# Tuning a nanobody against an ArsR family regulator

The target, a bacterial ArsR family transcriptional regulator: MNPYVHPARDDITLTGVLAALGDPTRLAIVRRLAETADGLSCSQACPTGEVPKSTLSNHYRVLREAGVVRMEKRGVENVNTLRRDDLDTRFPGLIDQVIAAAAAETVR

The starting binder, a 116-residue nanobody (VHH): QLQLVESGGGLVQAGGSLRLSCTASGSTGDMGWFRQGPGKEREFVAVILKTSQFAYYVDSVKGRFTISRDNAKNTLYLQMNSLKSEDTAVYYCAALGTSGSEYDYWGKGTRVTVSS

Predicted structure:
Amino acid sequence: MNPYVHPARDDITLTGVLAALGDPTRLAIVRRLAETADGLSCSQACPTGEVPKSTLSNHYRVLREAGVVRMEKRGVENVNTLRRDDLDTRFPGLIDQVIAAAAAETVR
Amino acid sequence: QLQLVESGGGLVQAGGSLRLSCTASGSTGDMGWFRQGPGKEREFVAVILKTSQFAYYVDSVKGRFTISRDNAKNTLYLQMNSLKSEDTAVYYCAALGTSGSEYDYWGKGTRVTVSS
């Protein structure tokens, strides 16, 4: 049983998604998760090393509660996936445009 | 250590075409092309997302350049058509790093010169 509560597809809101994506760390997490359908543990998708564990846990909670990320407990690890099918259904084209625009702004 | 190697640059007359390639030594995330013209800062040209293969371009190259990738061959392409003198630059291949916020991997570049 997954102990984490996620919004249903129809409960995902535009403003909730935009607020969740409006942070550099959360955007970096989403960009990493978008690279694989299989999901990543928190350690695999962790932004570079200056983020305290409590802050990182809060970032994942914000993404989960907004409906951007699905978190599932698999053994001793939490595996995170981008809720691409739900996001693409609710807001066609949005997530790819956000990720691509972020990639365009990255200069280093 | 991941390595990126560009090829396909050269001298071409305005209105001409070139196809750039970038071969990665292993699997990569999102990849893009950047360029640096004489005396200018390096600028974004195009990116292609690994999984969706969604492509995004700077306005100045839309309709003229096409980015693509072959994930099985670890190769990124840039088809450049209708070349203009302002496209003269060293073109760099880049791949997203593990942080998700920076391009950690860069090729050495391939030179494109567009003569009028």
């Amino acid at each position: 049983m997954n102990p984490y509560v996620h919004p249903a597809r129809d409960d995902i809101t535009l403003t909730g998604v935009l607020a969740a994506l409006g942070d550099p760390t959360r955007l970096a997490i989403v960009r990493r998760l978008a690279e694989t359908a299989d999901g990543l543990s928190c350690s695999q998708a962790c932004p570079t090393g200056e983020v305290p564990k409590s802050t990182l846990s809060n970032h994942y909670r914000v993404l989960r509660e907004a409906g951007v990320v699905r978190m599932e407990k698999r053994g001793v690890e939490n595996v995170n996936t981008l809720r691409r099918d739900d996001l693409d259904t609710r807001f066609p084209g949005l997530i790819d445009q956000v990720i691509a625009a972020a990639a365009a702004e990255t200069v280093r | 250590q991941l390595q990126l190697v560009e090829s396909g640059g050269g001298l071409v007359q305005a209105g001409g075409s070139l196809r750039l390639s970038c071969t990665a030594s292993g699997s990569t995330g999102d990849m893009g092309w950047f360029r640096q013209g004489p005396g200018k800062e390096r600028e974004f040209v195009a990116v292609i997302l690994k999984t969706s293969q969604f492509a995004y371009y700077v306005d100045s190259v839309k309709g003229r350049f096409t980015i693509s990738r072959d994930n099985a061959k670890n190769t990124l392409y840039l088809q450049m058509n209708s070349l203009k003198s302002e496209d003269t630059a060293v073109y760099y291949c880049a791949a997203l790093g593990t942080s998700g916020s920076e391009y950690d991997y860069w090729g050495k570049g391939t030179r494109v010169t567009v003569s009028s």

The site spans two helical stretches of the target. One carries the charged R31, R32 and E35. The other runs from D96, Q97 and I99 into a row of alanines, A100 to A104. Beside them lie the target's loop around T48 and its tail, T106 to R108.

All structures and binding effects here come from computation, not experiment. Numbering is sequential along each chain and follows no antibody scheme. Each trial mutates the baseline, meaning the best binder so far. From here on, residues belong to the binder unless marked as the target's.

## The loops facing target R31, R32 and E35

Trial 1. Should I expect T98V to boost binding?

Prediction: No, expect about the same binding, so the baseline stays. T98 hydrogen-bonds to target R32 through its backbone, and valine keeps that bond. The threonine hydroxyl therefore seems dispensable.

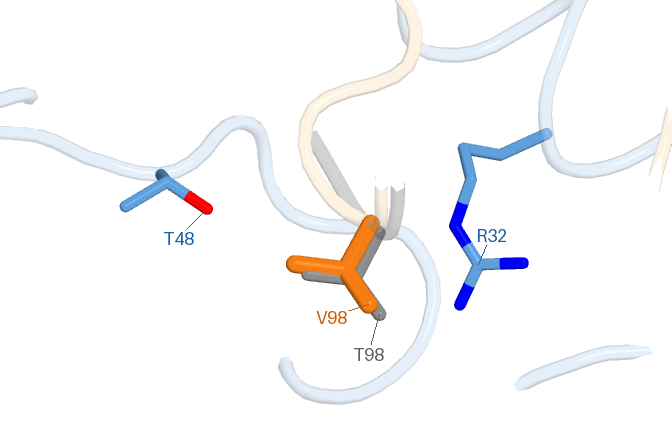
T98V beside target R32 and T48, with the old side chain gray, the new one orange and target residues blue. The close-ups each come from a single predicted structure, whose polar contacts are dashed; only those that persist from model to model count as bonds in the text.

Trial 2. Is the G97A and T98N variant worse at binding than the baseline?

Prediction: Yes, worse. Position 97 loses its faint contact with target R32, and N98 only grazes that arginine, without the backbone bond. Backbone bonds from D30 to target E35 and from Y103 to target R108 also go. New packing by F34, L49 and Y56 apparently cannot compensate, and neither mutation can be blamed alone.

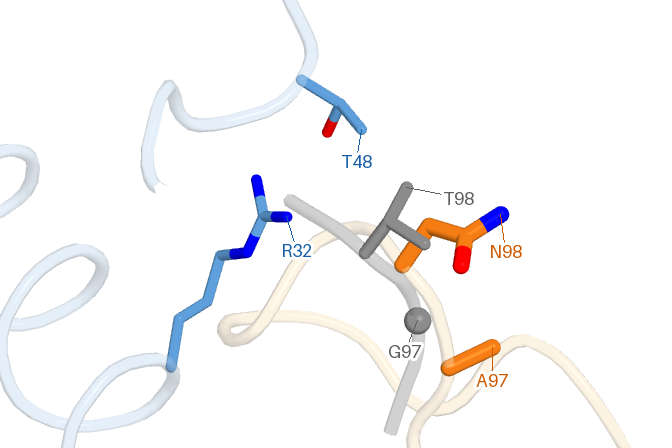
G97A and T98N with target R32 and T48.

Trial 3. Is binding gained or reduced with G97D and E102W?

Prediction: Greatly reduced. In the baseline, G97 brushes target R32 and E102 rests against target R108, but the variant cannot be placed reliably. Crowding at 97 or the loss of a favorable charge at 102 could be responsible.

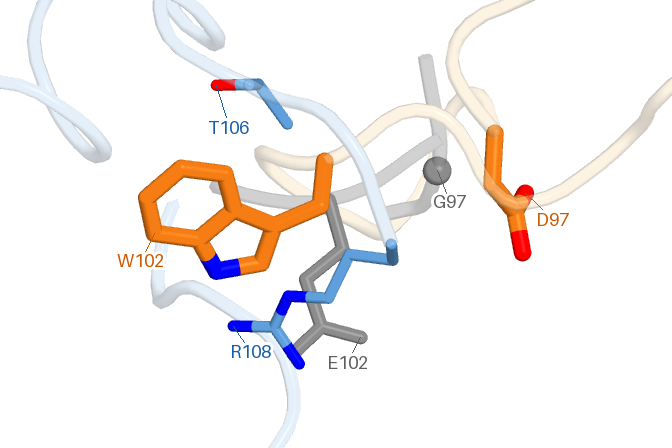
The G97D and E102W variant, with target T106 and R108.

Trial 4. Does G29E help or hurt?

Prediction: It hurts badly. G29 lies just within reach of target E35, and with glutamate there no convincing complex forms. Repulsion between the acids is plausible, as is a simple lack of room.

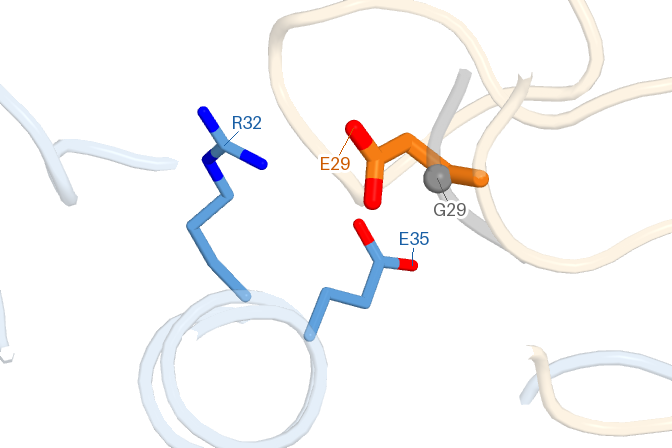
G29E near target R32 and E35.

Trial 5. Is the effect of G97Y with T98V on affinity positive, negative, or null?

Prediction: Negative. The binder shifts, Y97 finds no lasting partner, and V98 lies against target R31 instead of bonding to target R32. F34, L49 and Y56 gain contacts, while D30, V47 and L96 lose theirs with target E35, A103 and R31, respectively. Because T98V alone is neutral, the bulky replacement for G97 is the likelier cause.

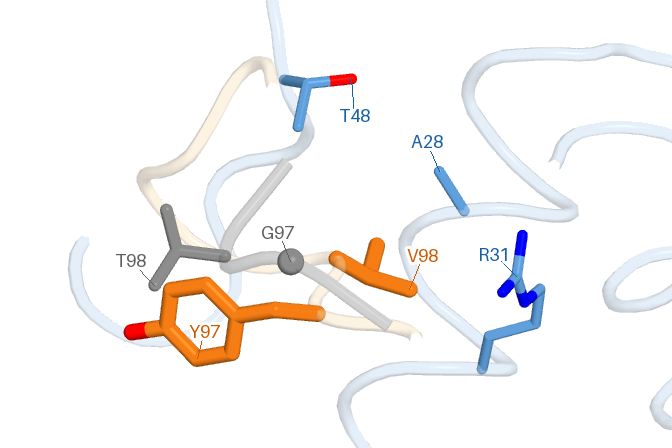
G97Y and T98V with target A28, R31 and T48, the old binder laid onto the new pose.

Trial 6. Should I expect T51V to strengthen binding?

Prediction: No, expect little change, and the baseline keeps T51. Threonine hydrogen-bonds to the backbone of target A34 and E35. Valine cannot, but it packs against target E35, as D30 now does too. The added packing may offset the lost bonds.

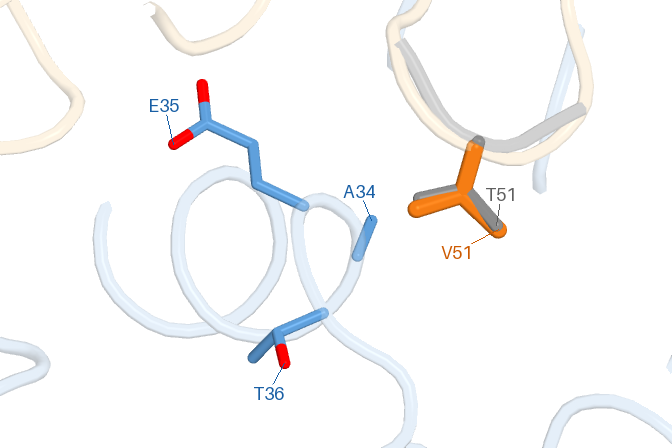
T51V beside target A34, E35 and T36.

Trial 7. Is the G29Y variant a weaker binder than the baseline?

Prediction: Yes, far weaker. Glycine's light touch on target E35 gives way to a complex with no dependable arrangement. Since neutral tyrosine fails as glutamate does, charge alone is an unlikely explanation. The loop probably needs glycine's small size or backbone freedom.

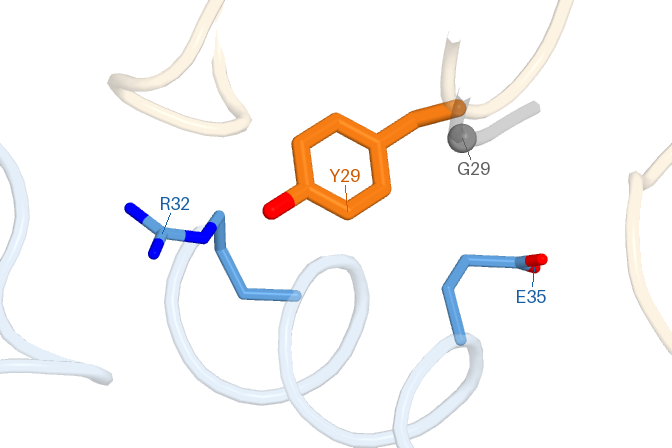
G29Y near target R32 and E35.

## The helical surface and its edges

Trial 8. Is binding gained or reduced with F54H?

Prediction: Sharply reduced. F54 lies across target D96, Q97 and A100, whereas the histidine variant finds no clear docking position. Histidine is aromatic but smaller and more polar, which suggests that this patch favors a broader, more hydrophobic ring.

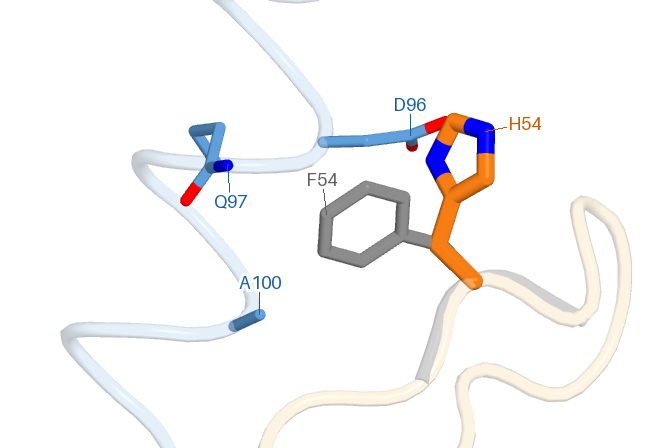
F54H laid onto the earlier design's pose, with target D96, Q97 and A100.

Trial 9. Does L96G help or hurt?

Prediction: It hurts a great deal. L96 leans on target R31, whose long side chain offers a packing surface as well as a charge. With glycine, the binder's placement becomes uncertain. Removing the leucine probably leaves a gap and may loosen the loop.

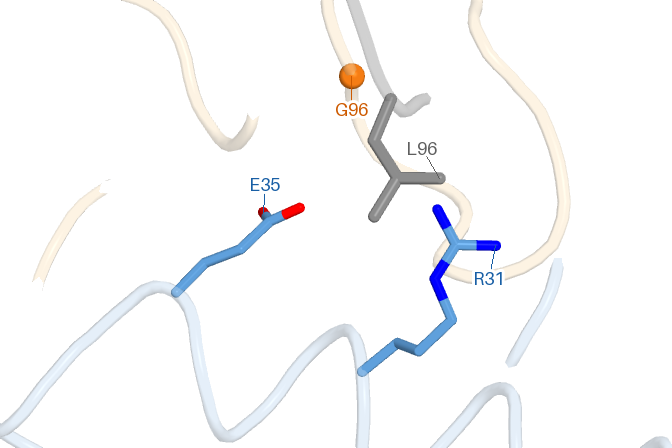
L96G with target R31 and E35.

Trial 10. Is the effect of E102A on affinity positive, negative, or null?

Prediction: Negative. E102 packs against target R108, while alanine only skims target T106 and R108. Glutamate's reach, and perhaps its opposite charge, appear to help hold the target's tail.

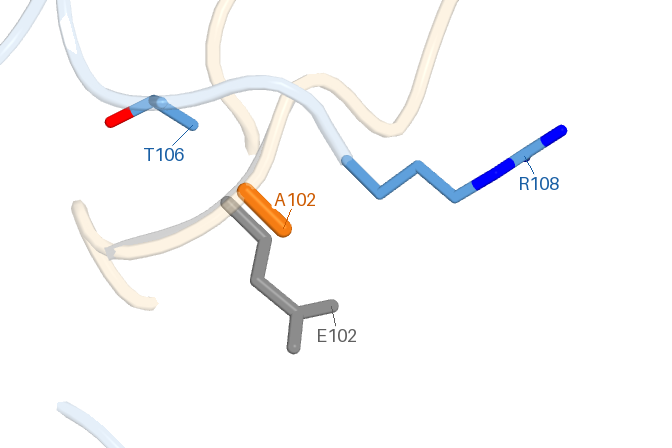
E102A beside target T106 and R108.

Trial 11. Should I expect L49V with S101I to boost binding?

Prediction: No, expect a steep decline. In the baseline, L49 sits against target D96 and I99, and S101 lightly meets target A28, R31 and T106. The variant has no trustworthy fit. Valine may fall short of the helix, or isoleucine may crowd its neighbors, and this trial cannot separate the two.

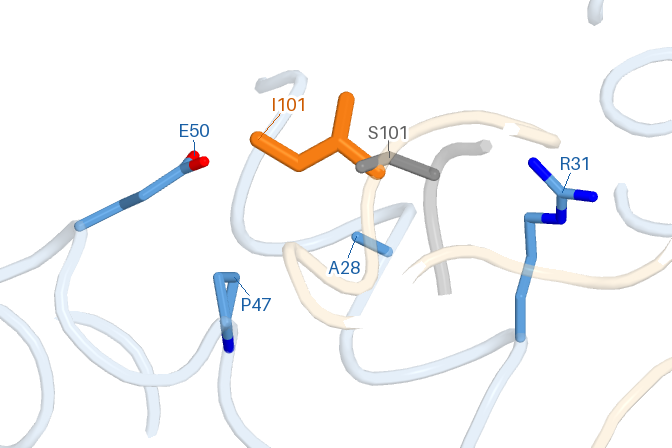
S101I with target A28, R31, P47 and E50.

Trial 12. Is the F54R variant worse at binding than the baseline?

Prediction: Yes, much worse. Arginine could in principle pair with target D96, yet no reliable complex replaces the one in which F54 covers target D96, Q97 and A100. A complementary charge seems a poor substitute for the ring.

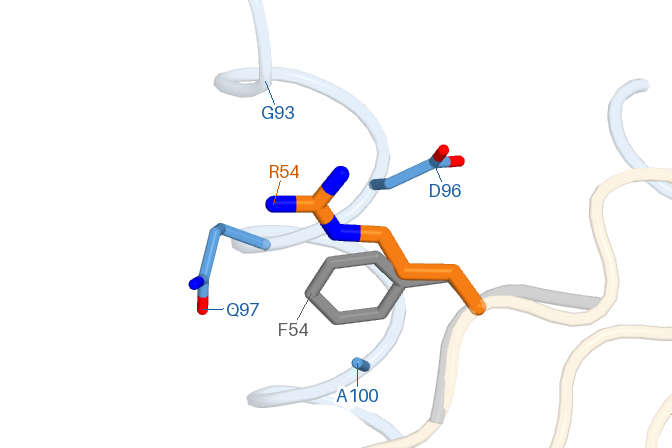
F54R laid onto the earlier design's pose, with target G93, D96, Q97 and A100.

Trial 13. Is binding gained or reduced with F54A and E102D?

Prediction: Heavily reduced. One mutation removes the ring over target D96, Q97 and A100, the other shortens the acid beside target R108, and the binding mode is left unresolved. Earlier results at 54 make the missing ring a suspect, though E102D may contribute.

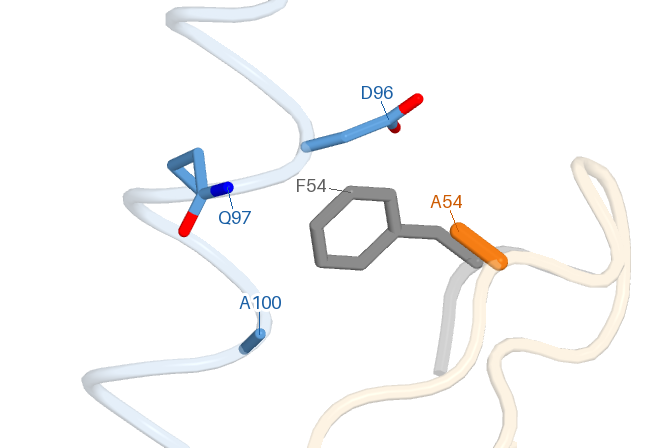
F54A with target D96, Q97 and A100.

Trial 14. Does F54Y together with Y56R help or hurt?

Prediction: It helps, and both mutations enter the baseline. Y54 keeps the ring's contacts with target D96, Q97 and A100. Y56 covers target A100 and A104, whereas R56 lies along target A100 and A101. Tyrosine preserves the six-membered ring, and arginine's hydrocarbon stem can rest on alanine methyl groups. These similar contacts do not clearly explain the gain, and neither mutation is tested alone.

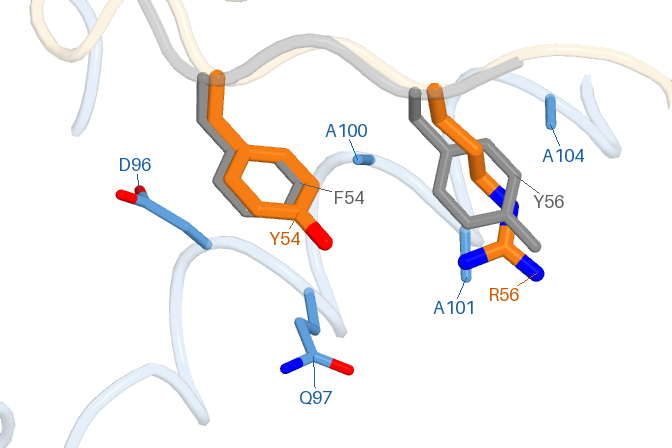
F54Y and Y56R against target D96, Q97, A100, A101 and A104.

Trial 15. Is the effect of L96Y on affinity positive, negative, or null?

Prediction: Positive, so L96Y joins the baseline. Tyrosine retains leucine's packing against target R31, reaches target A103 and hydrogen-bonds to target T106. D30 trades its backbone bond to target E35 for a salt bridge with target R31. V47 and L49 gain packing against target A100, while T51 loses its packing against target E35. The likely advantage is that one long, hydroxyl-tipped side chain now links both helices and the tail.

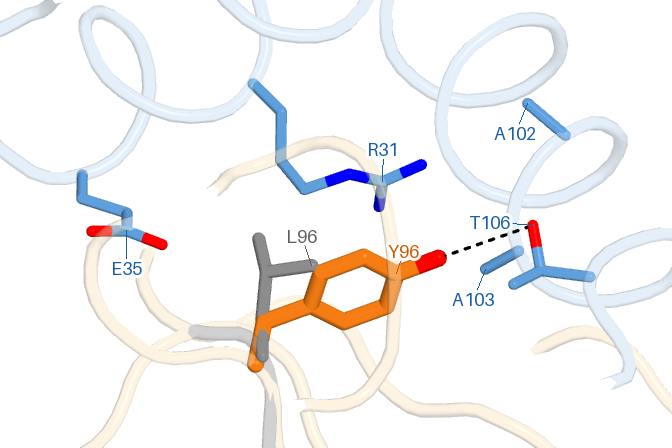
L96Y among target R31, E35, A102, A103 and T106.

Trial 16. Should I expect L49K to improve binding?

Prediction: No, expect a large drop. L49 nestles against target D96, I99 and A100, and the lysine variant has no well-defined bound position. Despite the nearby acid, this spot is largely nonpolar, and burying a charge there is probably costly.

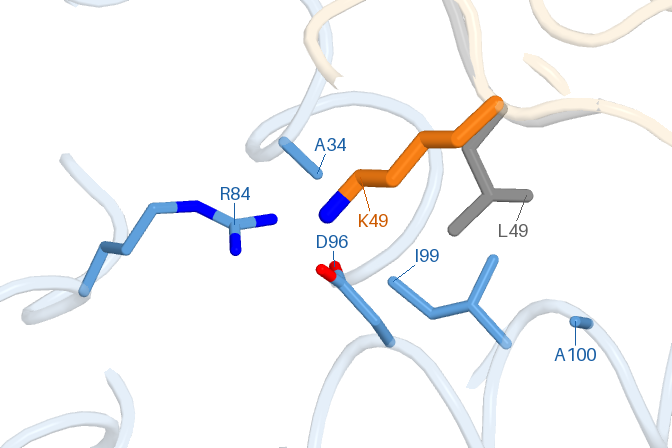
L49K laid onto the earlier design's pose, with target A34, R84, D96, I99 and A100.

## The target's tail and the helix leading into it

Trial 17. Is the Y103K variant worse at binding than the baseline?

Prediction: Yes, by a wide margin. Y103 packs against target A103 and T106, hydrogen-bonds to the backbone of target A103, and pairs backbone to backbone with target R108. Lysine holds none of these contacts. Y96 picks up a bond to target A103, but V47 loses contact there, and both D30 and G100 lose their links to target R31. The ring at 103 thus appears to brace the wider interface.

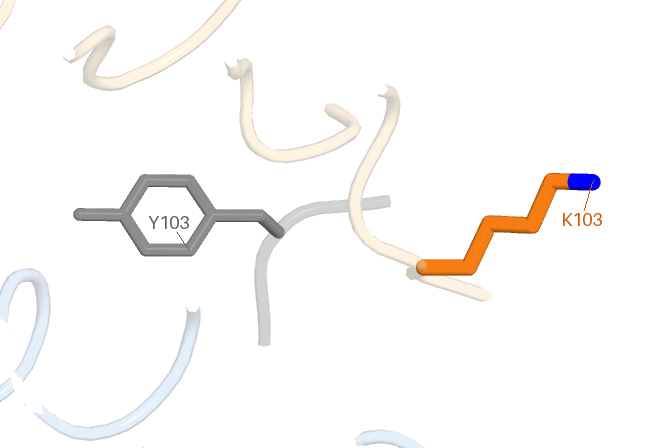
Y103K with the old binder laid onto the new pose and no target residue close enough to draw.

Trial 18. Is binding gained or reduced with D104T?

Prediction: Reduced. Neither aspartate nor threonine makes lasting contact with the target, but W106 loses its packing against target R108. The effect looks indirect, perhaps through the shape of the loop's base.

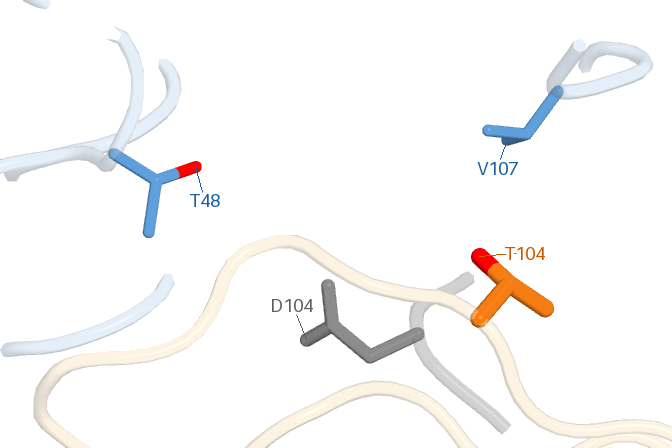
D104T with target T48 and V107.

Trial 19. Does Y54Q help or hurt?

Prediction: It hurts severely. Y54 spans target D96, Q97 and A100, and with glutamine no credible docking remains. A flexible, polar amide apparently cannot stand in for the flat face that tyrosine and phenylalanine share.

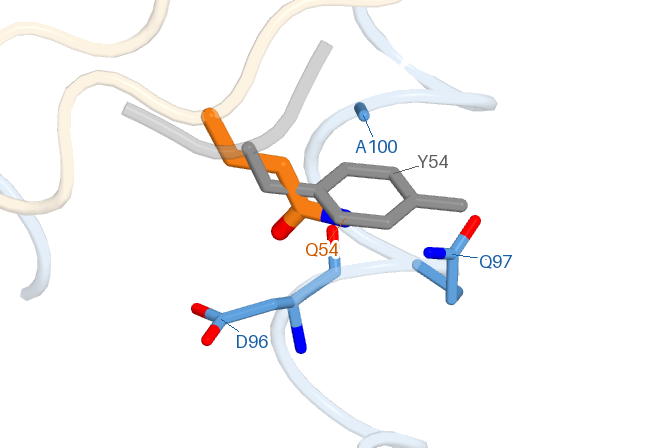
Y54Q with target D96, Q97 and A100.

## The interface as a whole

The best design carries F54Y, Y56R and L96Y. It is predicted to bind far better than the starting nanobody, and its interface is modelled with confidence.

Its sequence: QLQLVESGGGLVQAGGSLRLSCTASGSTGDMGWFRQGPGKEREFVAVILKTSQYARYVDSVKGRFTISRDNAKNTLYLQMNSLKSEDTAVYYCAAYGTSGSEYDYWGKGTRVTVSS

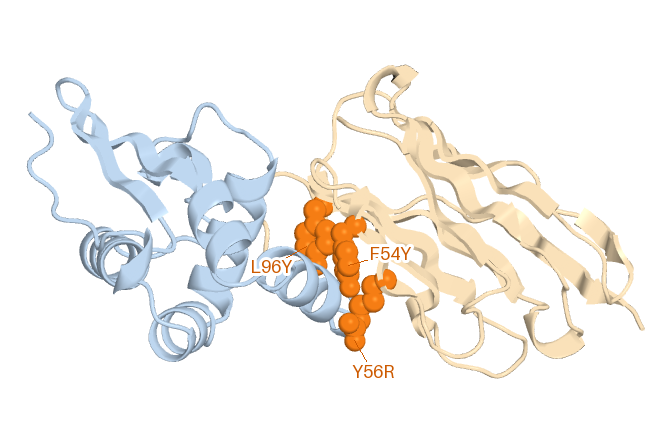
The final complex, with the target pale blue, the binder pale orange and the side chains changed by F54Y, Y56R and L96Y as orange spheres.

Along the target's alanine-rich helix, the predictions favor broad, mostly nonpolar contact. That means a phenylalanine or tyrosine ring at 54 and leucine at 49, with F44 and V47 packing alongside. Arginine at 56 is favored in combination with Y54.

Toward the target's tail, they favor tyrosines at 96 and 103, each combining packing with a hydrogen bond, and glutamate at 102 beside target R108. On the charged helix, target R31 gathers Y96, the D30 salt bridge and the G100 backbone. Positions 51 and 98 each accept valine without benefit.

The predictions argue against replacing G29 and, less cleanly, G97, which is only ever mutated alongside another residue. They also favor keeping D104, although it has no steady target partner. Above all, they disfavor stripping the side chain from 96 or swapping the packing residues at 49, 54 and 103 for charged or strongly polar ones, even where an opposite charge lies nearby on the target.